The target is a ToxN/AbiQ family toxin from a type III toxin-antitoxin system of Enterococcus, and the sequence used here may be a single domain of the protein.

Target sequence: MPDIPTVALYTIEDGYISYLRTHESKILYNKPDLHQRPYIWISLQINGFQYMLPLSSSKEHTGKKVNNQLTTKIKDENDEVIAYIQHHNMIPCSDEHMTLVDMDWYKNCDKSYFDLLEKERLFIRANLESIIKKSLKVYQRRERVEFFQTICVDFPLLEEKCLEYEN

The design is an 80-residue minibinder, starting from this sequence: MSRLIELFLEEIDEALEILEESDDDDDDEDTVDFLKQYLSFAIARLGRENPDDENSAEDMAEMVRLYDEAVDEYKELLRQ

Modelled complex:
């Protein structure tokens, strides 16, 4: 029986991201550079919705301050930051609007990007429980703390729009 | 003590509670950066929400002093 992966990388369709961005400007651009933004799937269920966690490259963060209550640093074997998990930009998404990243294609056609994604996936798998806990804390704090309300995407609004988009 | 200063002291307590609740192994610099970001946001917000404060300049100066004190005390805590 094949193993079902507990951590996978997906891309989310442009139509859905564009739709959400018309309502919430803090949602990250879907194509920050050459590649479509990867999202982490880890079976994260909040308020009955499947939440996807966006990754951002270390290049996107050059010269920017990091907020340890909003992001998780993904580090390589040399303790160098290679990516960030942007918990405060996580979005609800149904299976119909996401596509599994073709890791085999990248392995053959863009080895350096494959190596990056694989390091990220392995880090996420090793830190799964911590990543889930931080996502839940960000969601909960946004409900009651103005700092988080200002910085996070509007989770309840996005949940409403997710349902509307499905129809 | 003015109402504004009471509210800011509550923000300091909230920020410290958030930091205490964190599970991660963040660098000390990252935790100090969060405290600064949170309290800078709080000062700006409280100033905007209380435009008719009769002691505005004095309250702003006191919030900045309390900000500096909180950051310094937190840094000292990290060294222990």
């Amino acid at each position: 029986m094949p193993d079902i992966p507990t951590v996978a990388l997906y891309t989310i369709e442009d139509g859905y991201i564009s739709y959400l961005r018309t309502h919430e400007s803090k949602i990250l651009y879907n194509k920050p550079d050459l590649h479509q933004r990867p999202y982490i799937w880890i079976s994260l269920q909040i308020n009955g919705f499947q939440y996807m966690l966006p990754l951002s490259s270390s290049k996107e963060h050059t010269g920017k301050k990091v907020n340890n209550q909003l992001t998780t640093k993904i580090k390589d074997e040399n303790d160098e930051v290679i990516a960030y998990i942007q918990h405060h930009n996580m979005i609800p998404c149904s299976d119909e609007h996401m596509t599994l990243v073709d890791m085999d294609w990248y392995k053959n056609c863009d080895k350096s990007y494959f190596d990056l994604l694989e390091k990220e996936r392995l880090f996420i798998r090793a830190n799964l429980e911590s990543i889930i806990k931080k996502s839940l804390k960000v969601y909960q704090r946004r409900e009651r703390v103005e700092f988080f309300q200002t910085i996070c995407v509007d989770f309840p609004l996005l949940e409403e729009k997710c349902l509307e988009y499905e129809n | 003590m003015s109402r504004l200063i009471e509210l800011f002291l509550e923000e300091i307590d909230e920020a410290l509670e958030i930091l205490e609740e964190s599970d991660d192994d963040d660098d000390d610099e990252d935790t100090v950066d969060f405290l600064k970001q949170y309290l800078s946001f709080a000062i700006a917000r409280l100033g905007r929400e209380n435009p008719d404060d009769e002691n505005s300049a004095e309250d702003m100066a006191e919030m900045v002093r309390l900000y500096d004190e909180a950051v310094d005390e937190y840094k000292e805590l990290l060294r222990q």

The site on the target combines a polar loop from Lys65 to Gln69, the nearby strand residues Lys73 and Lys75, and a largely helical stretch that includes Lys134, Arg141, Val145, Glu146, Phe147, Phe148 and Thr150. The binder meets it with its first two helices and the acidic loop between them. Each candidate carries substitutions in the binder and is compared with the parent sequence, the best design up to that point. All structures and effects on binding described here are inferred by computation, and none has been measured.

## Candidate 1: D28P

D28P leaves predicted affinity essentially unchanged. Position 28 lies near the start of the binder's second helix, where neither aspartate nor proline makes a lasting contact with the target. Proline is often tolerated in the first turn of a helix, which may explain the indifference. The starting design remains the parent sequence.

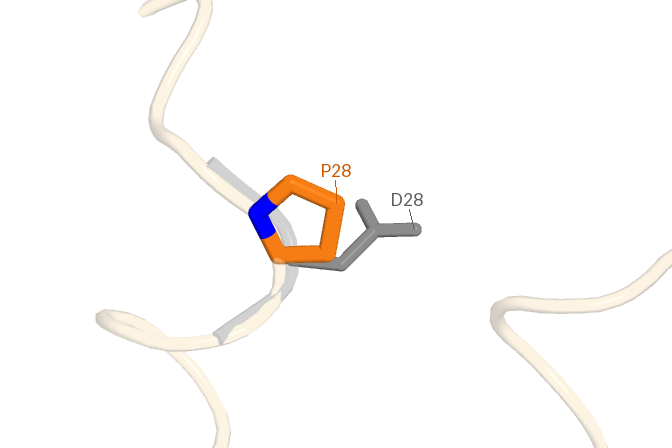
D28P is shown with no target residue near enough to draw, in the close-up scheme of gray for the old side chain, orange for the new and blue for the target. Here and below, any dashes link polar atoms that lie close in one sampled model; a bond that most other predictions lack is treated as absent in the text.

## Candidate 2: S22Q+D24L+D30S

S22Q+D24L+D30S is predicted to bind worse. In the binder's loop, Gln22 hydrogen-bonds to target Asn68, whereas Ser22 bonded to Gln69, and position 24 stays clear of the target. On the second helix, Ser30 still rests against target Asn68 and adds a backbone hydrogen bond to it, but gives up the aspartate's salt bridge with Lys73. Binder Asp26 and Phe34 also gain contacts. Losing the charge pair is a plausible cost, although the three substitutions cannot be separated, and none is kept.

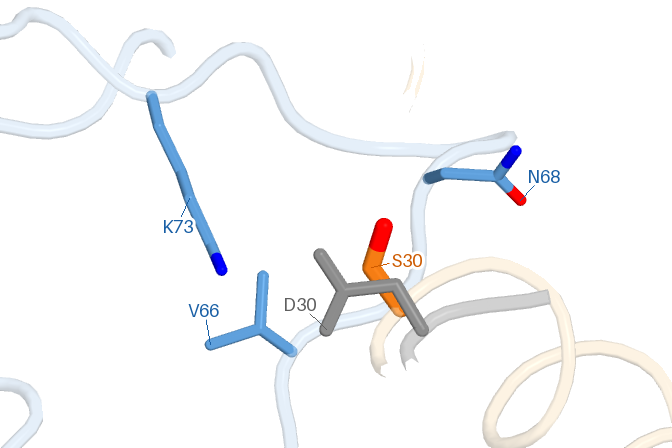
D30S is shown beside target Val66, Asn68 and Lys73.

## Candidate 3: D24K

With D24K, the prediction barely moves. Neither side chain at this loop position engages the target steadily, which probably explains why even a reversal of charge matters so little. The parent sequence keeps Asp24.

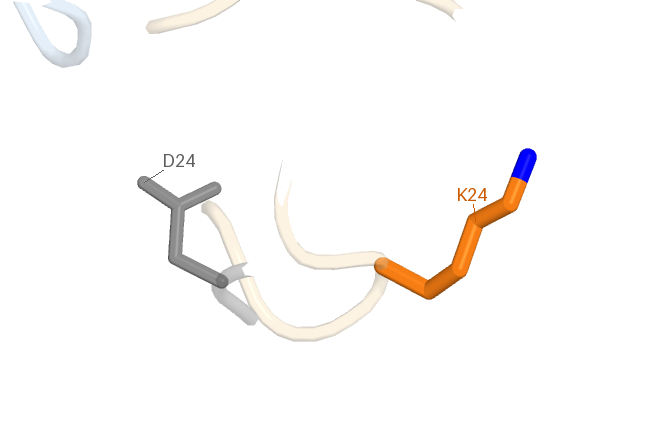
D24K is shown with the old binder laid onto the new pose and no target residue within drawing range.

## Candidate 4: F34W

F34W is expected to reduce affinity. Phe34, on the binder's second helix, lies against target Gln69 and Phe147. Tryptophan preserves these contacts, reaches Phe148, and both touches and hydrogen-bonds to Asn67. The added contacts do not account for the decline; perhaps the larger ring fits awkwardly between the target's loop and its aromatic residues. The substitution is dropped.

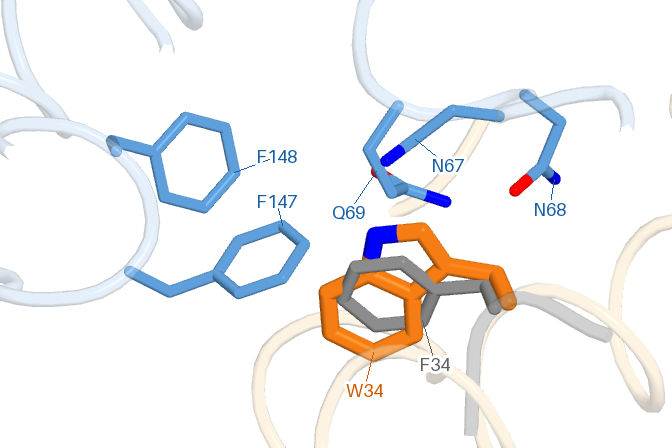
F34W is shown among target Asn67, Asn68, Gln69, Phe147 and Phe148.

## Candidate 5: F34S

F34S comes out level with the parent sequence in the prediction. Serine abandons the ring's packing and instead hydrogen-bonds to target Asn67 and Asn68, including the latter's backbone. Binder Ile18, Leu19 and Thr31 pick up contacts, while Asp26 loses its hydrogen bond to target Asn68 and Tyr38 leaves target Val145. Polar bonding to the loop appears able to compensate for aromatic packing here, but with no advantage predicted, Phe34 stays.

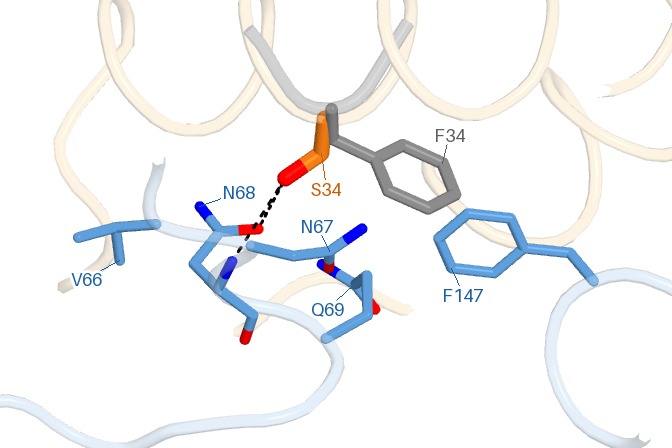
F34S is shown with target residues Val66 through Gln69 and Phe147.

## Candidate 6: E14Q+Y38F+F41H

Predicted affinity rises with E14Q+Y38F+F41H. On the binder's first helix, Gln14 trades the glutamate's salt bridge with target Arg144 for packing against Val145. On the second, Phe38 covers target Val145 and Phe147 as tyrosine did, without a hydroxyl to accommodate beside these nonpolar side chains. His41 retains the phenylalanine's contacts with target Glu146, Phe147 and Thr150 and adds a hydrogen bond to Glu146, as suits a polar ring on a partly polar surface. Any of these may contribute, and all three pass into the new parent sequence.

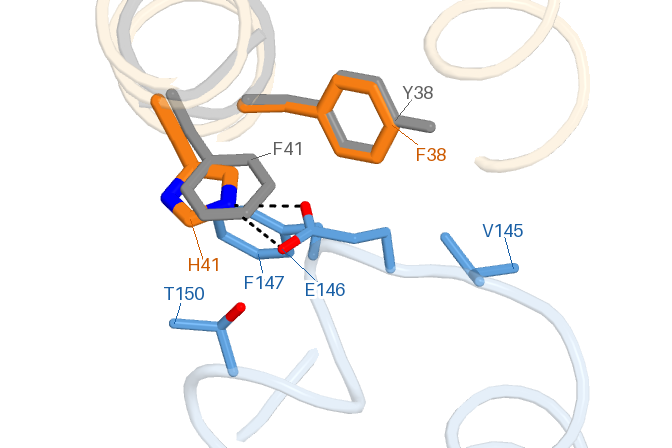
F41H and Y38F are shown against target Val145, Glu146, Phe147 and Thr150.

## Candidate 7: T31K+K36E+F38H

T31K+K36E+F38H comes out far behind in the prediction. All three lie on the binder's second helix. Position 31 only grazes target Asn68 before and after, and position 36 has no stable partner. His38, however, merely brushes the Val145 and Phe147 side chains that phenylalanine covered on the target, and binder Arg45 loses its salt bridge with target Glu146. Weaker hydrophobic packing is the likeliest cause, though the two charge changes may share responsibility. The parent sequence is retained.

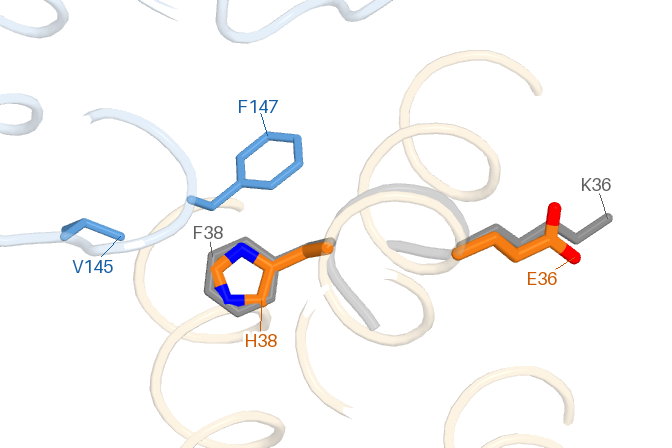
F38H and K36E are shown with target Val145 and Phe147.

## Candidate 8: D30P

The predicted effect of D30P is negative. Like serine before it, proline stays against target Asn68 and forms a backbone hydrogen bond with it, but cannot pair with Lys73. Binder Asp24, Thr31 and Phe34 gain contacts, while the hydrogen bonds from binder Ser22 to target Gln69 and from binder Gln37 to the target's Val66 backbone disappear. This single substitution strengthens the inference that the acidic side chain matters, although proline may also disturb the helix. Asp30 is kept.

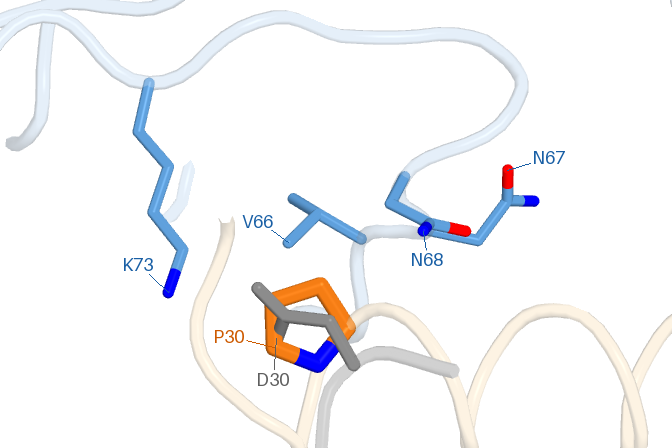
D30P is shown next to target Val66, Asn67, Asn68 and Lys73.

## Candidate 9: I18T

I18T is predicted to bind much worse. Ile18, on the binder's first helix, nestles against target Gln69 and Arg141. Threonine still touches both, adds a backbone hydrogen bond to Arg141 and, along with binder Phe34, reaches target Phe148. These contacts alone do not explain so large a drop. One interpretation is that the position needs isoleucine's nonpolar bulk and is poorly served by a smaller side chain bearing a hydroxyl. The substitution is not adopted.

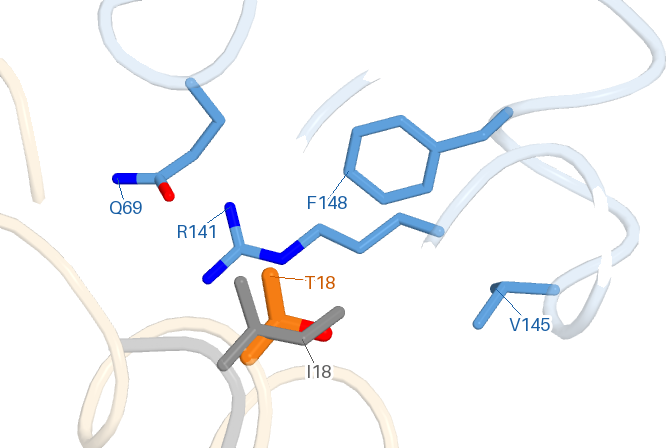
I18T is shown with target Gln69, Arg141, Val145 and Phe148.

## Candidate 10: D27E

No appreciable change in affinity is expected from D27E. Asp27, in the binder's loop, forms a salt bridge with target Lys75, and the longer glutamate reaches Lys73 as well. Exposed charge pairs between flexible side chains often add little, which may be the case here. The parent sequence keeps aspartate.

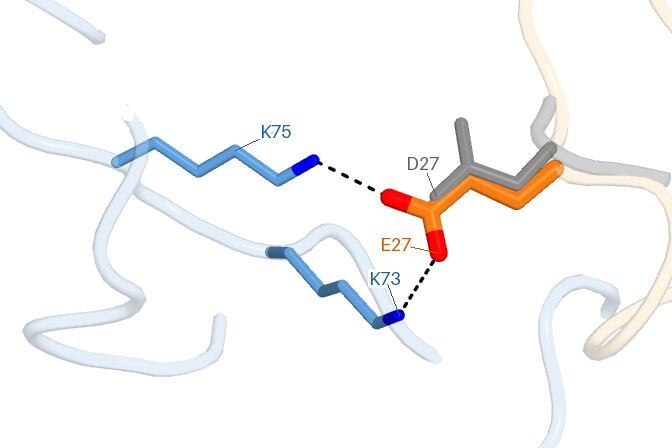
D27E is shown facing target Lys73 and Lys75.

## Candidate 11: Q14I

Q14I is predicted to bind about as well as the parent sequence. Glutamine and isoleucine both lean on target Val145 from the binder's first helix, so greater hydrophobicity seems to offer nothing further at this position. Gln14 remains.

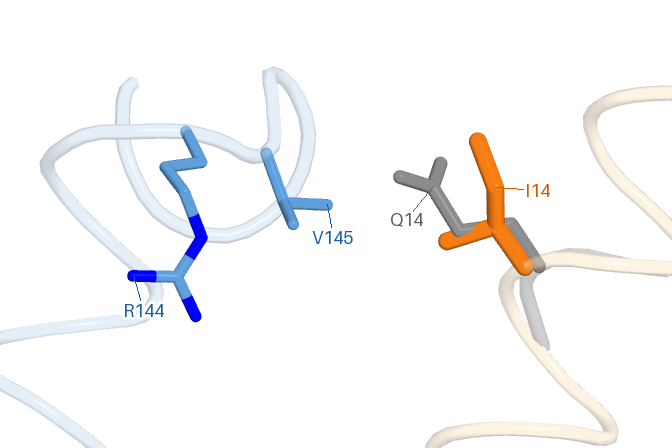
Q14I is shown near target Arg144 and Val145.

## Candidate 12: D27E+F34Y+R45H

Predicted affinity falls sharply with D27E+F34Y+R45H. The complex cannot be modelled reliably, so its contacts are unknown. In the parent sequence, binder Asp27 pairs with target Lys75, Phe34 meets target Gln69 and Phe147, and Arg45 pairs with target Glu146. Since D27E alone was neutral, suspicion falls on the other substitutions or on the combination. Tyrosine enlarges the ring at position 34, as tryptophan did, and histidine largely removes the charge at position 45, but neither is isolated here. The candidate is set aside.

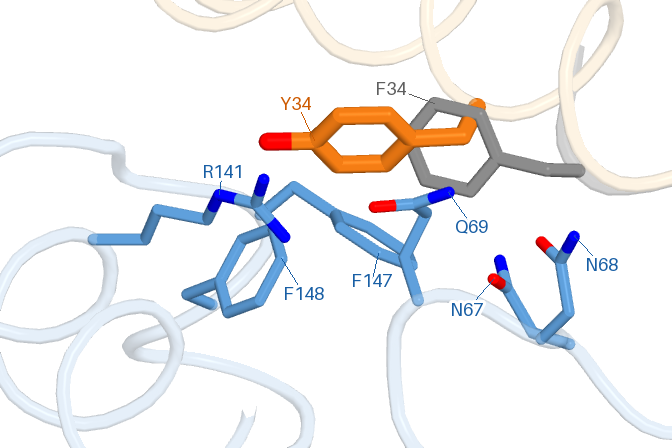
F34Y is shown in an uncertain pose with target Asn67, Asn68, Gln69, Arg141, Phe147 and Phe148.

## Candidate 13: R45S

The predicted effect of R45S is neutral. Arg45, further along the binder's second helix, lies against target Glu146 and forms a salt bridge with it, whereas serine offers that residue a hydrogen bond. The positive charge therefore seems dispensable, making its loss alone an unlikely explanation for the result of either candidate 7 or candidate 12. The parent sequence retains arginine.

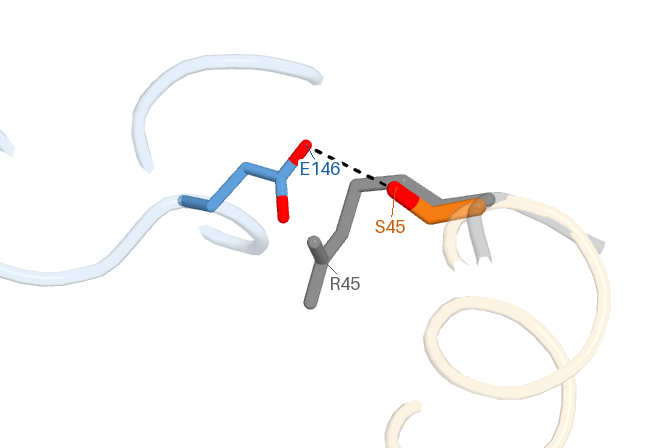
R45S is shown opposite target Glu146.

## Candidate 14: D33N

D33N is expected to enhance affinity. Asp33, on the binder's second helix, makes only glancing contact with target Val66. Asparagine settles against target Lys65 and Asn67 and hydrogen-bonds to the backbone of Val66, a role that binder Gln37 relinquishes along with its packing against Asn67. Binder Asp30 engages target Asn67 and the Asn68 backbone, and binder Asp26 gains a salt bridge with target Lys134. Unlike a carboxylate, an amide can donate a hydrogen bond and carries no charge to bury, which probably suits this loop. The candidate becomes the parent sequence.

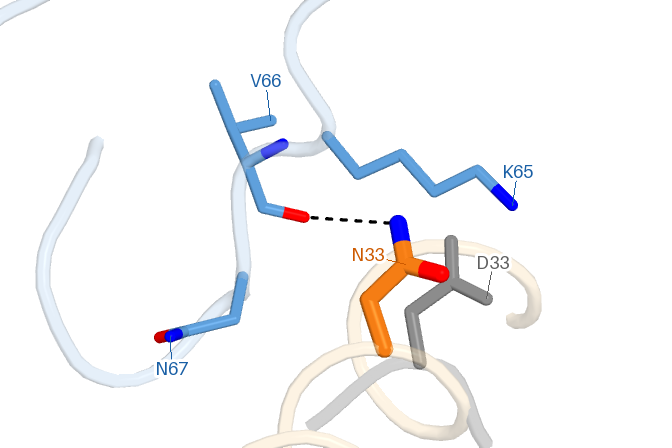
D33N is shown alongside target Lys65, Val66 and Asn67.

## Candidate 15: L19F+D30Y+F38K

L19F+D30Y+F38K is predicted to bind far worse. No dependable pose emerges, so only the former contacts can guide interpretation. Leu19, on the binder's first helix, skimmed target Asn68 and Gln69, where phenylalanine might crowd the loop. Tyr30 cannot reproduce the aspartate's salt bridge with target Lys73, and Lys38 puts a charge where a ring covered target Val145 and Phe147. These last two concerns agree with earlier candidates, but the individual effects remain unresolved, and the substitutions are discarded.

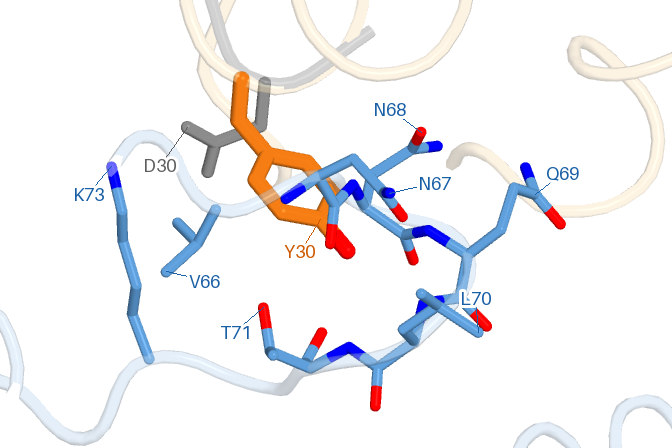
D30Y is shown with the variant laid onto the earlier design's pose, near target residues Val66 through Thr71 and Lys73.

## The final design and the preferences of the site

The best design overall is candidate 14, which carries E14Q+D33N+Y38F+F41H. It comes out far ahead of the starting design in the prediction, and its interface is modelled with confidence.

Final sequence: MSRLIELFLEEIDQALEILEESDDDDDDEDTVNFLKQFLSHAIARLGRENPDDENSAEDMAEMVRLYDEAVDEYKELLRQ

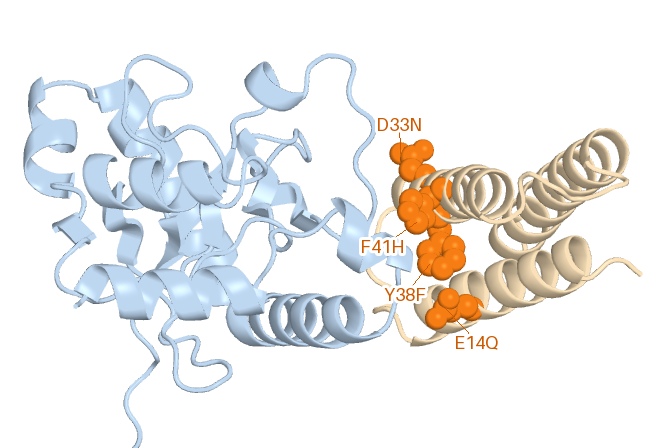
The final complex is shown with the target in pale blue, the binder in pale orange and the side chains that differ from the start as orange spheres.

The predictions favor a binder with nonpolar side chains at the center of the interface: isoleucine at position 18 against target Gln69 and Arg141, and phenylalanine at position 38 over target Val145 and Phe147. Along the target's polar loop, they favor a neutral amide at position 33 to bond with the Val66 backbone and an aspartate at position 30 to pair with Lys73. Histidine at position 41 appears to suit target Glu146 and Thr150, though its support, like that of Phe38, comes from combined substitutions. Binder position 34 accepts phenylalanine or serine, and positions 14, 24, 27, 28 and 45 each tolerate the single replacements tried.

The predictions argue against a small polar residue at position 18, removal of the acid at position 30 and a larger ring at position 34, and less directly against histidine or lysine at position 38. On this target, they favor matching each side chain to the local chemistry over simply adding contacts.